# Designing a nanobody against an Actinomycetes winged helix-turn-helix domain-containing protein

Target: MPTRPGQHGPGTLGSDGDQVLSVGRISIDLRAREVTVAGRETALTRKEFNLLAQLAGAPGVVFRREQIFAEVWGYSSEGASHTLEVHIASLRAKLGLPGVIETVRGIGYRLSTKAVG

Starting nanobody (both chains numbered sequentially): EVQLVESGGGLVRAGGSLRLSCAASLRTFFSSNDVVGWFRQDPGKEREFVAAILWGSDNTSYPDSVKGRFTISKDNARNAVYLQMNNLKPEDTAVYYCAVAVVDDDDDDQEGYWGQGTQVTVSS

In silico complex, binder last:
Amino acid sequence: MPTRPGQHGPGTLGSDGDQVLSVGRISIDLRAREVTVAGRETALTRKEFNLLAQLAGAPGVVFRREQIFAEVWGYSSEGASHTLEVHIASLRAKLGLPGVIETVRGIGYRLSTKAVG
Amino acid sequence: EVQLVESGGGLVRAGGSLRLSCAASLRTFFSSNDVVGWFRQDPGKEREFVAAILWGSDNTSYPDSVKGRFTISKDNARNAVYLQMNNLKPEDTAVYYCAVAVVDDDDDDQEGYWGQGTQVTVSS
């Protein structure tokens, strides 16, 4: 047998660096779907995890509301439900890092590179 | 079925204080993973995040615009959440809404429950 079945991950990612995101005190293990804040495990729902992982994929970059909905909820409409706002508020409270998720009024949200200190 | 009821709004002079309350009308318990928040809205604008608290802990979150002036708190016995607003400014004038995220690990389309709002008016 010239080759052995591989040790590569199950996803479409091309490198192990893409499996762990670190932004200041937040560490996100994409493969294990685990989040730590200052070394403490932080329990997130599936949507909260996906939301955080999206923002942490490009710290400091503003993600538009429509982009966030498309990537986390699929093609869902925003509607009058304020679903995104509730999930952002929940994520803020669970992370417990003041200012870590910034609202850019009228546009969307970003993960702050300044507040993680 | 859960309905949230806000109270405590009113007219106050700049520099004054108000305390808002939010209580669930039919459901008397929040779970440890539930997050209760306050939002505010001017006519014709999107709702602005004001404060949030994780029910199972003391974790809170505030934007810079209210930090140090507003305090969110909870009362487990009354199944209620409060927003203490101090040193009020005219720009704090808005309708204030309470919202809760009832969090479930299996809920893909979780939506919050919202109250009807209470008006806060700060005169200069």

All structures and outcomes here are computational predictions, and none was confirmed by experiment.

## Round 1: N59W

N59W, in CDR2, ranked worse than the starting design. The binder's Asn59 had only grazed the target's Ala93 and Lys94, and with tryptophan the model could not place the nanobody reliably. The large ring may have been hard to accommodate there.

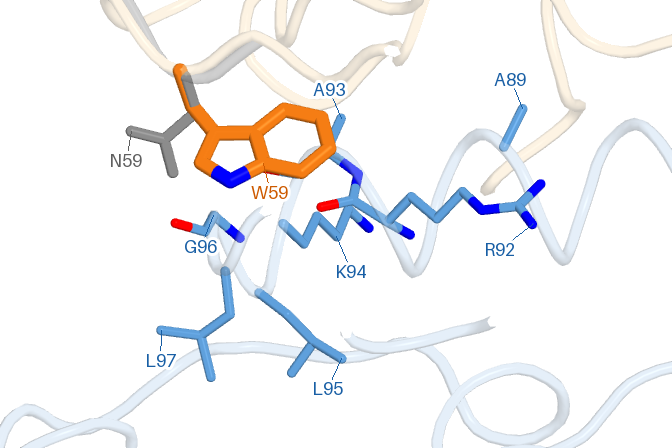
N59W laid onto the earlier pose near target Ala93 and Lys94, with the old side chain gray, the new one orange and target residues blue. In every panel, a dashed line is a polar contact in that particular model; the text counts only contacts that most of the models share.

## Round 2: N33F/D104N

With N33F in CDR1 and D104N in CDR3, predicted affinity was lower. Asn33 had brushed the target's Lys94, while Asp104 had no consistent partner. The binding mode became uncertain, so the added ring and the lost charge could not be judged separately.

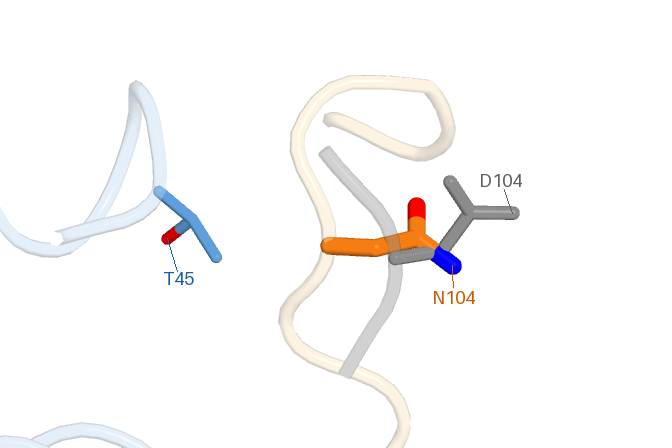
D104N beside target Thr45.

## Round 3: V35L/E111K

V35L in CDR1 and E111K in CDR3 underperformed in silico. Val35 had rested against the target's Ser90 and Ala93, and Glu111 against its Ser81. No dependable pose emerged. Either crowding from the longer leucine or the charge reversal could have been responsible.

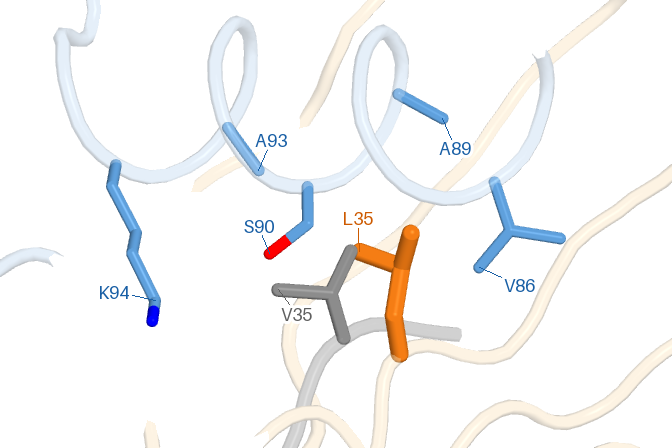
V35L near target Ser90 and Ala93.

## Round 4: S61Y/Q110E

S61Y in CDR2 and Q110E in CDR3 gave a design expected to be a stronger binder, and it became the baseline. Ser61 had touched the target's Arg92. Tyrosine kept that contact, reached Pro98 and hydrogen-bonded to the backbone of Gly99. Aromatic rings generally sit well against proline and the flat end of arginine.

Position 110 traded contact with the target's His87 for a hydrogen bond from its own backbone to Thr83. In the framework, Arg47 gained a salt bridge to target Glu85, while Phe39 lost touch with target Ala89. This round alone could not divide the credit.

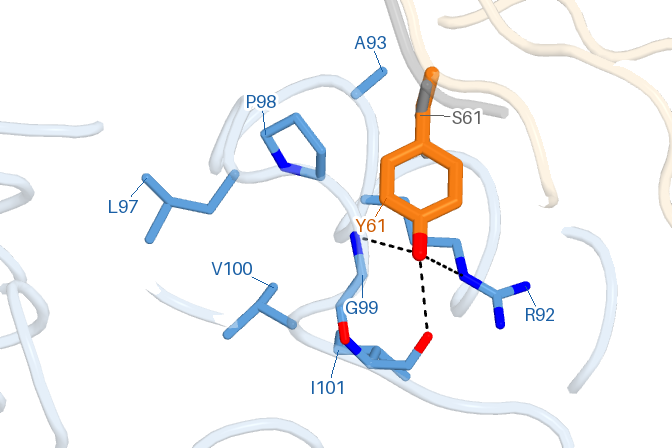
S61Y with target Arg92, Pro98 and Gly99.

## Round 5: Y61S/D109E

Pairing the reversion Y61S with D109E in CDR3 produced a design that ranked worse than the baseline. Serine lacked the reach of Tyr61, and the longer glutamate replaced an aspartate that had lain against the target's His87. The model found no convincing arrangement, consistent with the ring mattering, though D109E may have contributed.

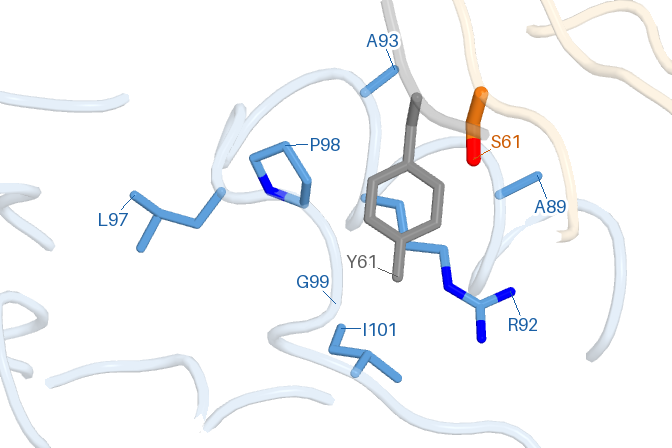
Y61S near target Arg92, Pro98 and Gly99.

## Round 6: E110Q/E111L

The CDR3 pair E110Q/E111L was less likely to bind, by the model. Glu110 had bonded to the target's Thr83 and Glu111 had skimmed the surface nearby, but neither new residue held a contact.

The nanobody shifted, bringing its Asp108 against target Arg46 and its Asp109 into a salt bridge with target Lys47. Those gains apparently did not offset the losses, which included Tyr61's bond to Gly99 and Ala101's contact with target Val86.

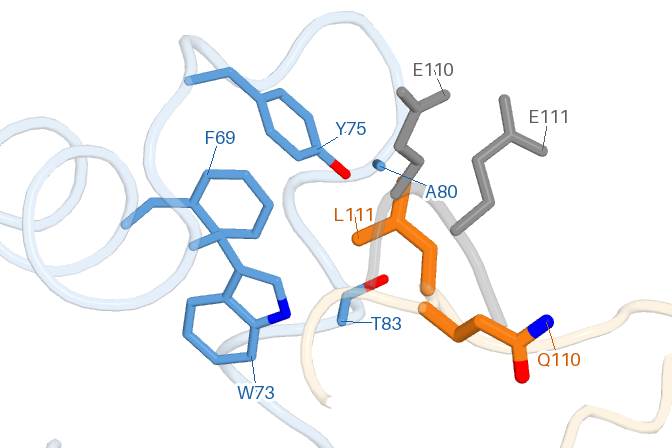
E110Q/E111L, with the old binder laid onto the new pose, near target Trp73, Tyr75 and Thr83.

## Round 7: Y61G/E111N

Predicted affinity was far lower for Y61G/E111N, and the pose was unresolved. Glycine left no side chain to meet the target's Arg92, Pro98 and Gly99. Since Glu111 had made only glancing contacts, losing tyrosine was the likelier cause.

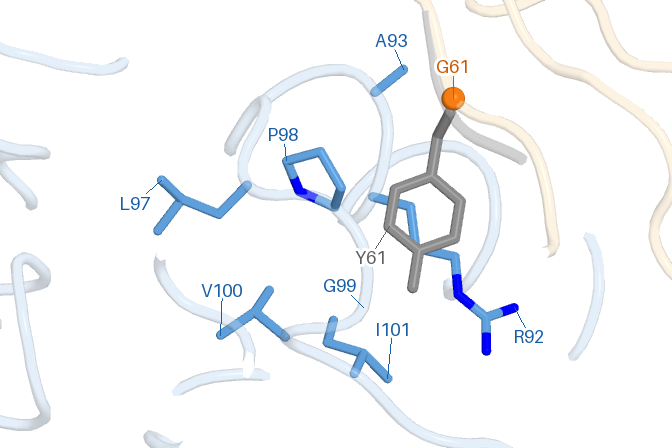
Y61G near target Arg92, Pro98 and Gly99.

## Round 8: Y61F

Y61F on its own underperformed the baseline in silico. Phenylalanine still lay against the target's Arg92 and Pro98, but without a hydroxyl it lost the hydrogen bond to Gly99. This clean comparison suggested that the ring alone was not enough, and Tyr61 stayed.

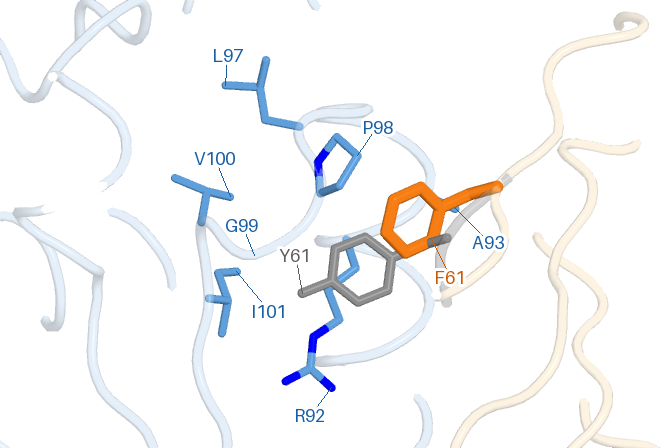
Y61F with target Arg92, Pro98 and Gly99.

## Round 9: A101L

A101L, in CDR3, ranked better and was carried forward. Alanine had reached only the target's Val86, whereas leucine touched both Val86 and His87, probably covering more of that helix with nonpolar surface. The binder's Glu110 also gained contact with target Thr45.

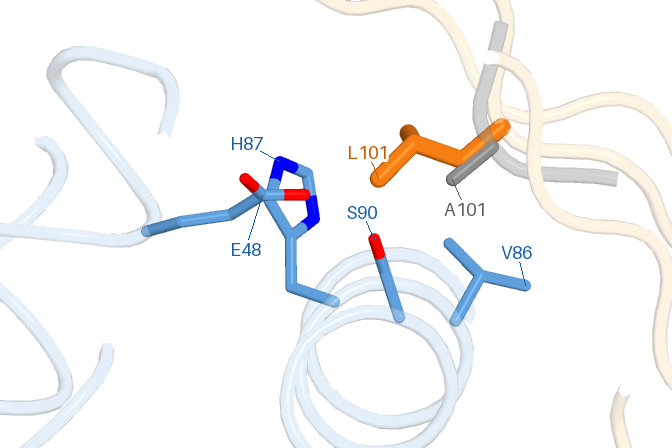
A101L beside target Val86 and His87.

## Round 10: L54F/N59H

The CDR2 replacements L54F/N59H yielded a design expected to be a much weaker binder. Leu54 had leaned on the target's Lys94, with Asn59 at the edge of the same patch. With rings at both positions, the model could not settle on a placement. As in round 1, bulk here may have been the problem.

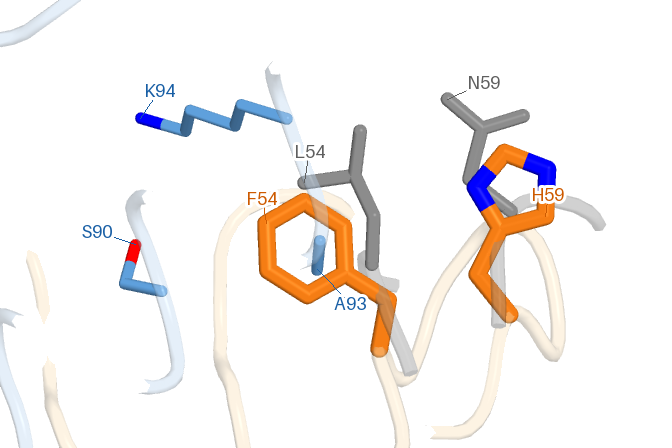
L54F/N59H near target Ser90, Ala93 and Lys94.

## Round 11: L54I/D108N

L54I in CDR2 and D108N in CDR3 ranked about level with the baseline and were not kept. Isoleucine preserved the contact with the target's Lys94 and added Ala93, which Tyr61 also reached, but the binder's Ala52 lost target Ala89. Position 108 stayed peripheral, near target Arg46. The small gains and losses seemed to cancel.

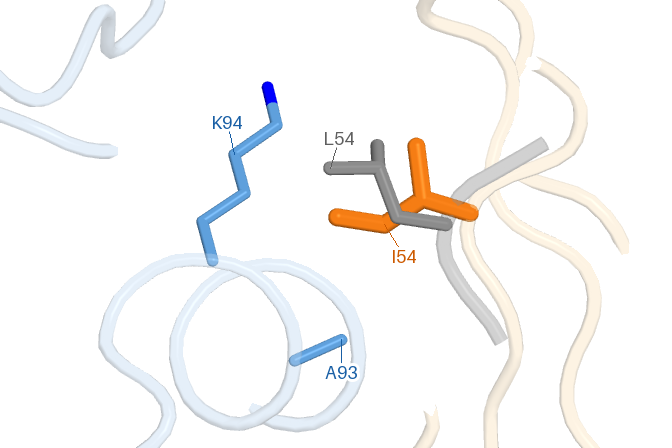
L54I beside target Ala93 and Lys94.

## Round 12: L101S/G112I

With L101S/G112I in CDR3, predicted affinity was lower. Serine gave up leucine's contact with the target's His87 and scarcely reached Val86. Isoleucine, replacing a glycine that had only brushed Val86, met Thr83, Val86 and His87.

Elsewhere, the binder's Asn33 gained hydrogen bonds, but its Arg47 lost bonds to target His82 and Glu85, and its Glu46 lost one to target Gly106. Moving the nonpolar bulk from 101 to 112 may have unsettled the framework's fit.

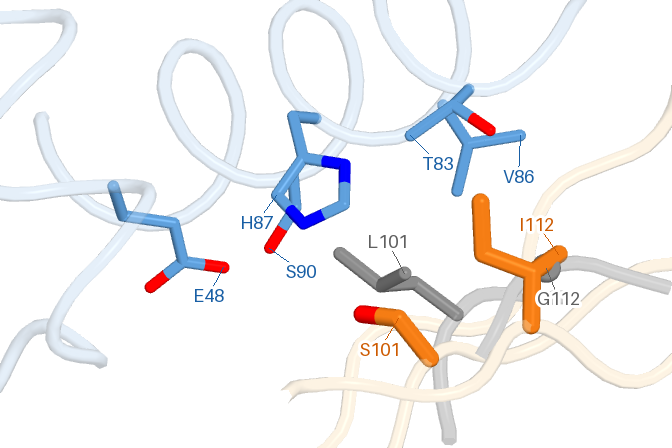
L101S/G112I with target Thr83, Val86 and His87.

## Round 13: E110Y

E110Y ranked far worse. In the current baseline, Glu110 hydrogen-bonded to the target's Thr45 and His87 and lay against Lys47, despite the like charge of target Glu48 nearby. Tyrosine rested on Val86 and His87 without those bonds.

The binder's framework also lost contacts: Glu46 with target Gly106, Arg47 with Glu85, and Phe49 with Arg92. A ring seemed a poor substitute for a carboxylate at this polar site.

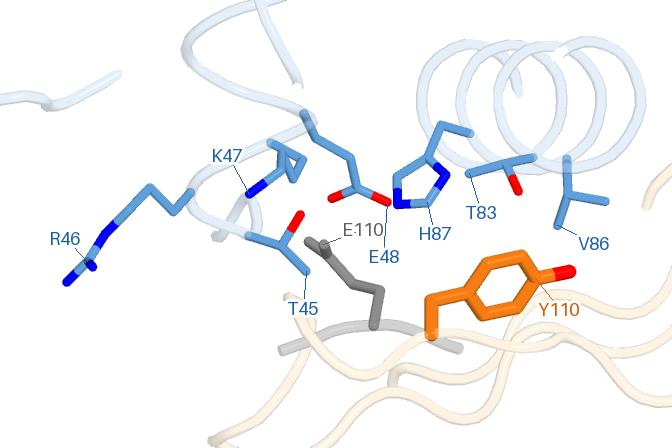
E110Y near target Thr45, Lys47, Val86 and His87.

## Round 14: D108E

Predicted affinity was essentially unchanged by D108E, so the baseline stood. Asp108 had hovered near the target's Thr45 and Arg46, and glutamate found no lasting partner. The binder's Glu110 gained hydrogen bonds to the backbone of target Arg46 and Lys47, and its Asn33 gained one to Lys94. The contacts did not explain why these brought no benefit.

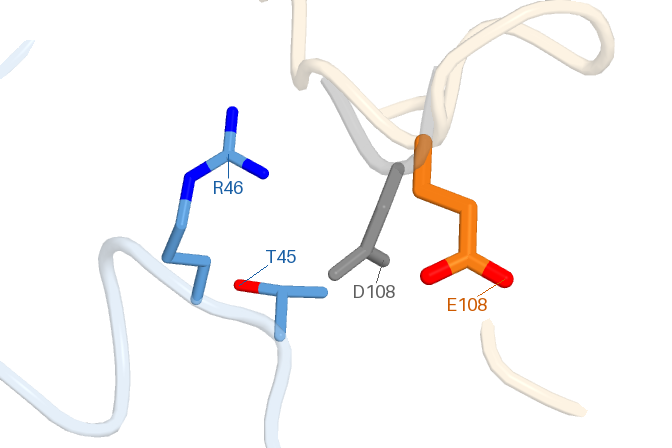
D108E near target Thr45 and Arg46.

## Round 15: E110W

E110W made the nanobody far less likely to bind, by the model. It removed the carboxylate that had bonded to the target's Thr45 and His87, and no trustworthy pose remained. Together with E110Y, this suggested that large aromatics did not suit position 110.

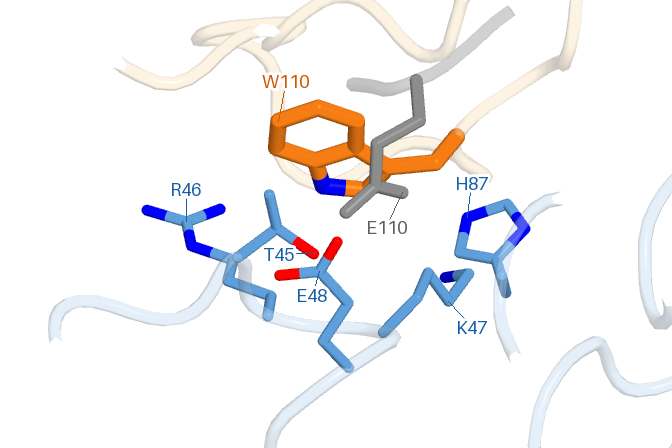
E110W near target Thr45, Lys47 and His87.

## Round 16: V102L/G112D

The CDR3 pair V102L/G112D outperformed the baseline in silico by a wide margin and was kept. Where Gly112 had just grazed the target's Val86, aspartate hydrogen-bonded to Thr83 and nestled against both Thr83 and Val86. A short carboxylate is a natural partner for a threonine hydroxyl.

Neither valine nor leucine at 102 made steady contact with the target. Asp112 was therefore the more obvious explanation, but it was never tried alone, and Leu102 could have helped shape the loop.

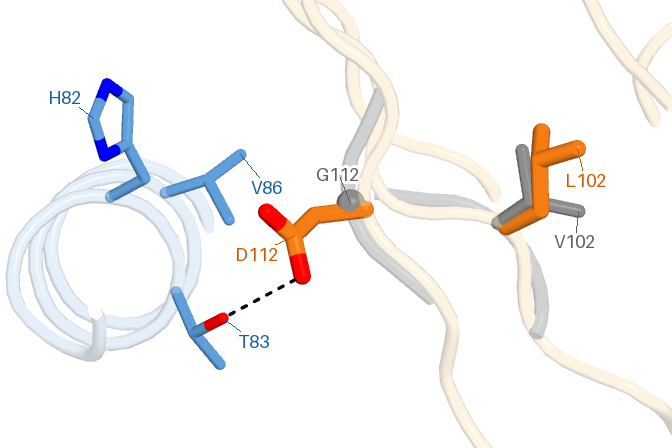
V102L/G112D near target His82, Thr83 and Val86.

## The final design

The best design came from round 16 and carried S61Y/A101L/V102L/Q110E/G112D. It ranked far better than the start, with a confidently predicted interface.

Final nanobody: EVQLVESGGGLVRAGGSLRLSCAASLRTFFSSNDVVGWFRQDPGKEREFVAAILWGSDNTYYPDSVKGRFTISKDNARNAVYLQMNNLKPEDTAVYYCAVLLVDDDDDDEEDYWGQGTQVTVSS

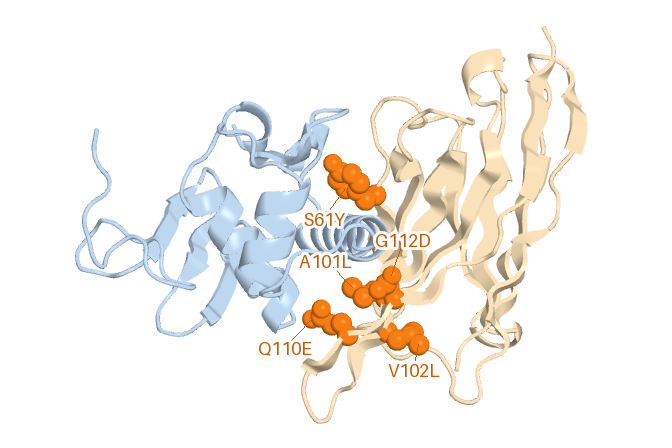
The final complex, with the target pale blue, the binder pale orange and side chains that differ from the start as orange spheres.

## What this target wants from a binder

The predictions favored covering the target's helix from His82 to Lys94, with hydrogen bonds around the edges. At binder position 61, they preferred tyrosine, its ring against Arg92 and Pro98 and its hydroxyl bonded to Gly99. In CDR3, they favored leucine at 101 over Val86 and His87, glutamate at 110 for Thr45 and His87, and aspartate at 112 for Thr83, the last tested only alongside Leu102.

The binder's framework supported the modelled interface, although it was never varied. Its Glu46 and Arg47 formed salt bridges with target Arg65 and Glu85, while its Phe39, Phe49 and Trp114 lay along the helix. Binder position 54 appeared to accept leucine or isoleucine against Lys94, and 108 seemed tolerant of conservative changes.

The predictions argued most clearly against large aromatics at 110, tryptophan at 59 and removing the hydroxyl at 61. More tentatively, because the evidence came from paired replacements, they disfavored shrinking 61 or 101 and adding bulk at 33, 35 or 54, near the target's Ala93 and Lys94.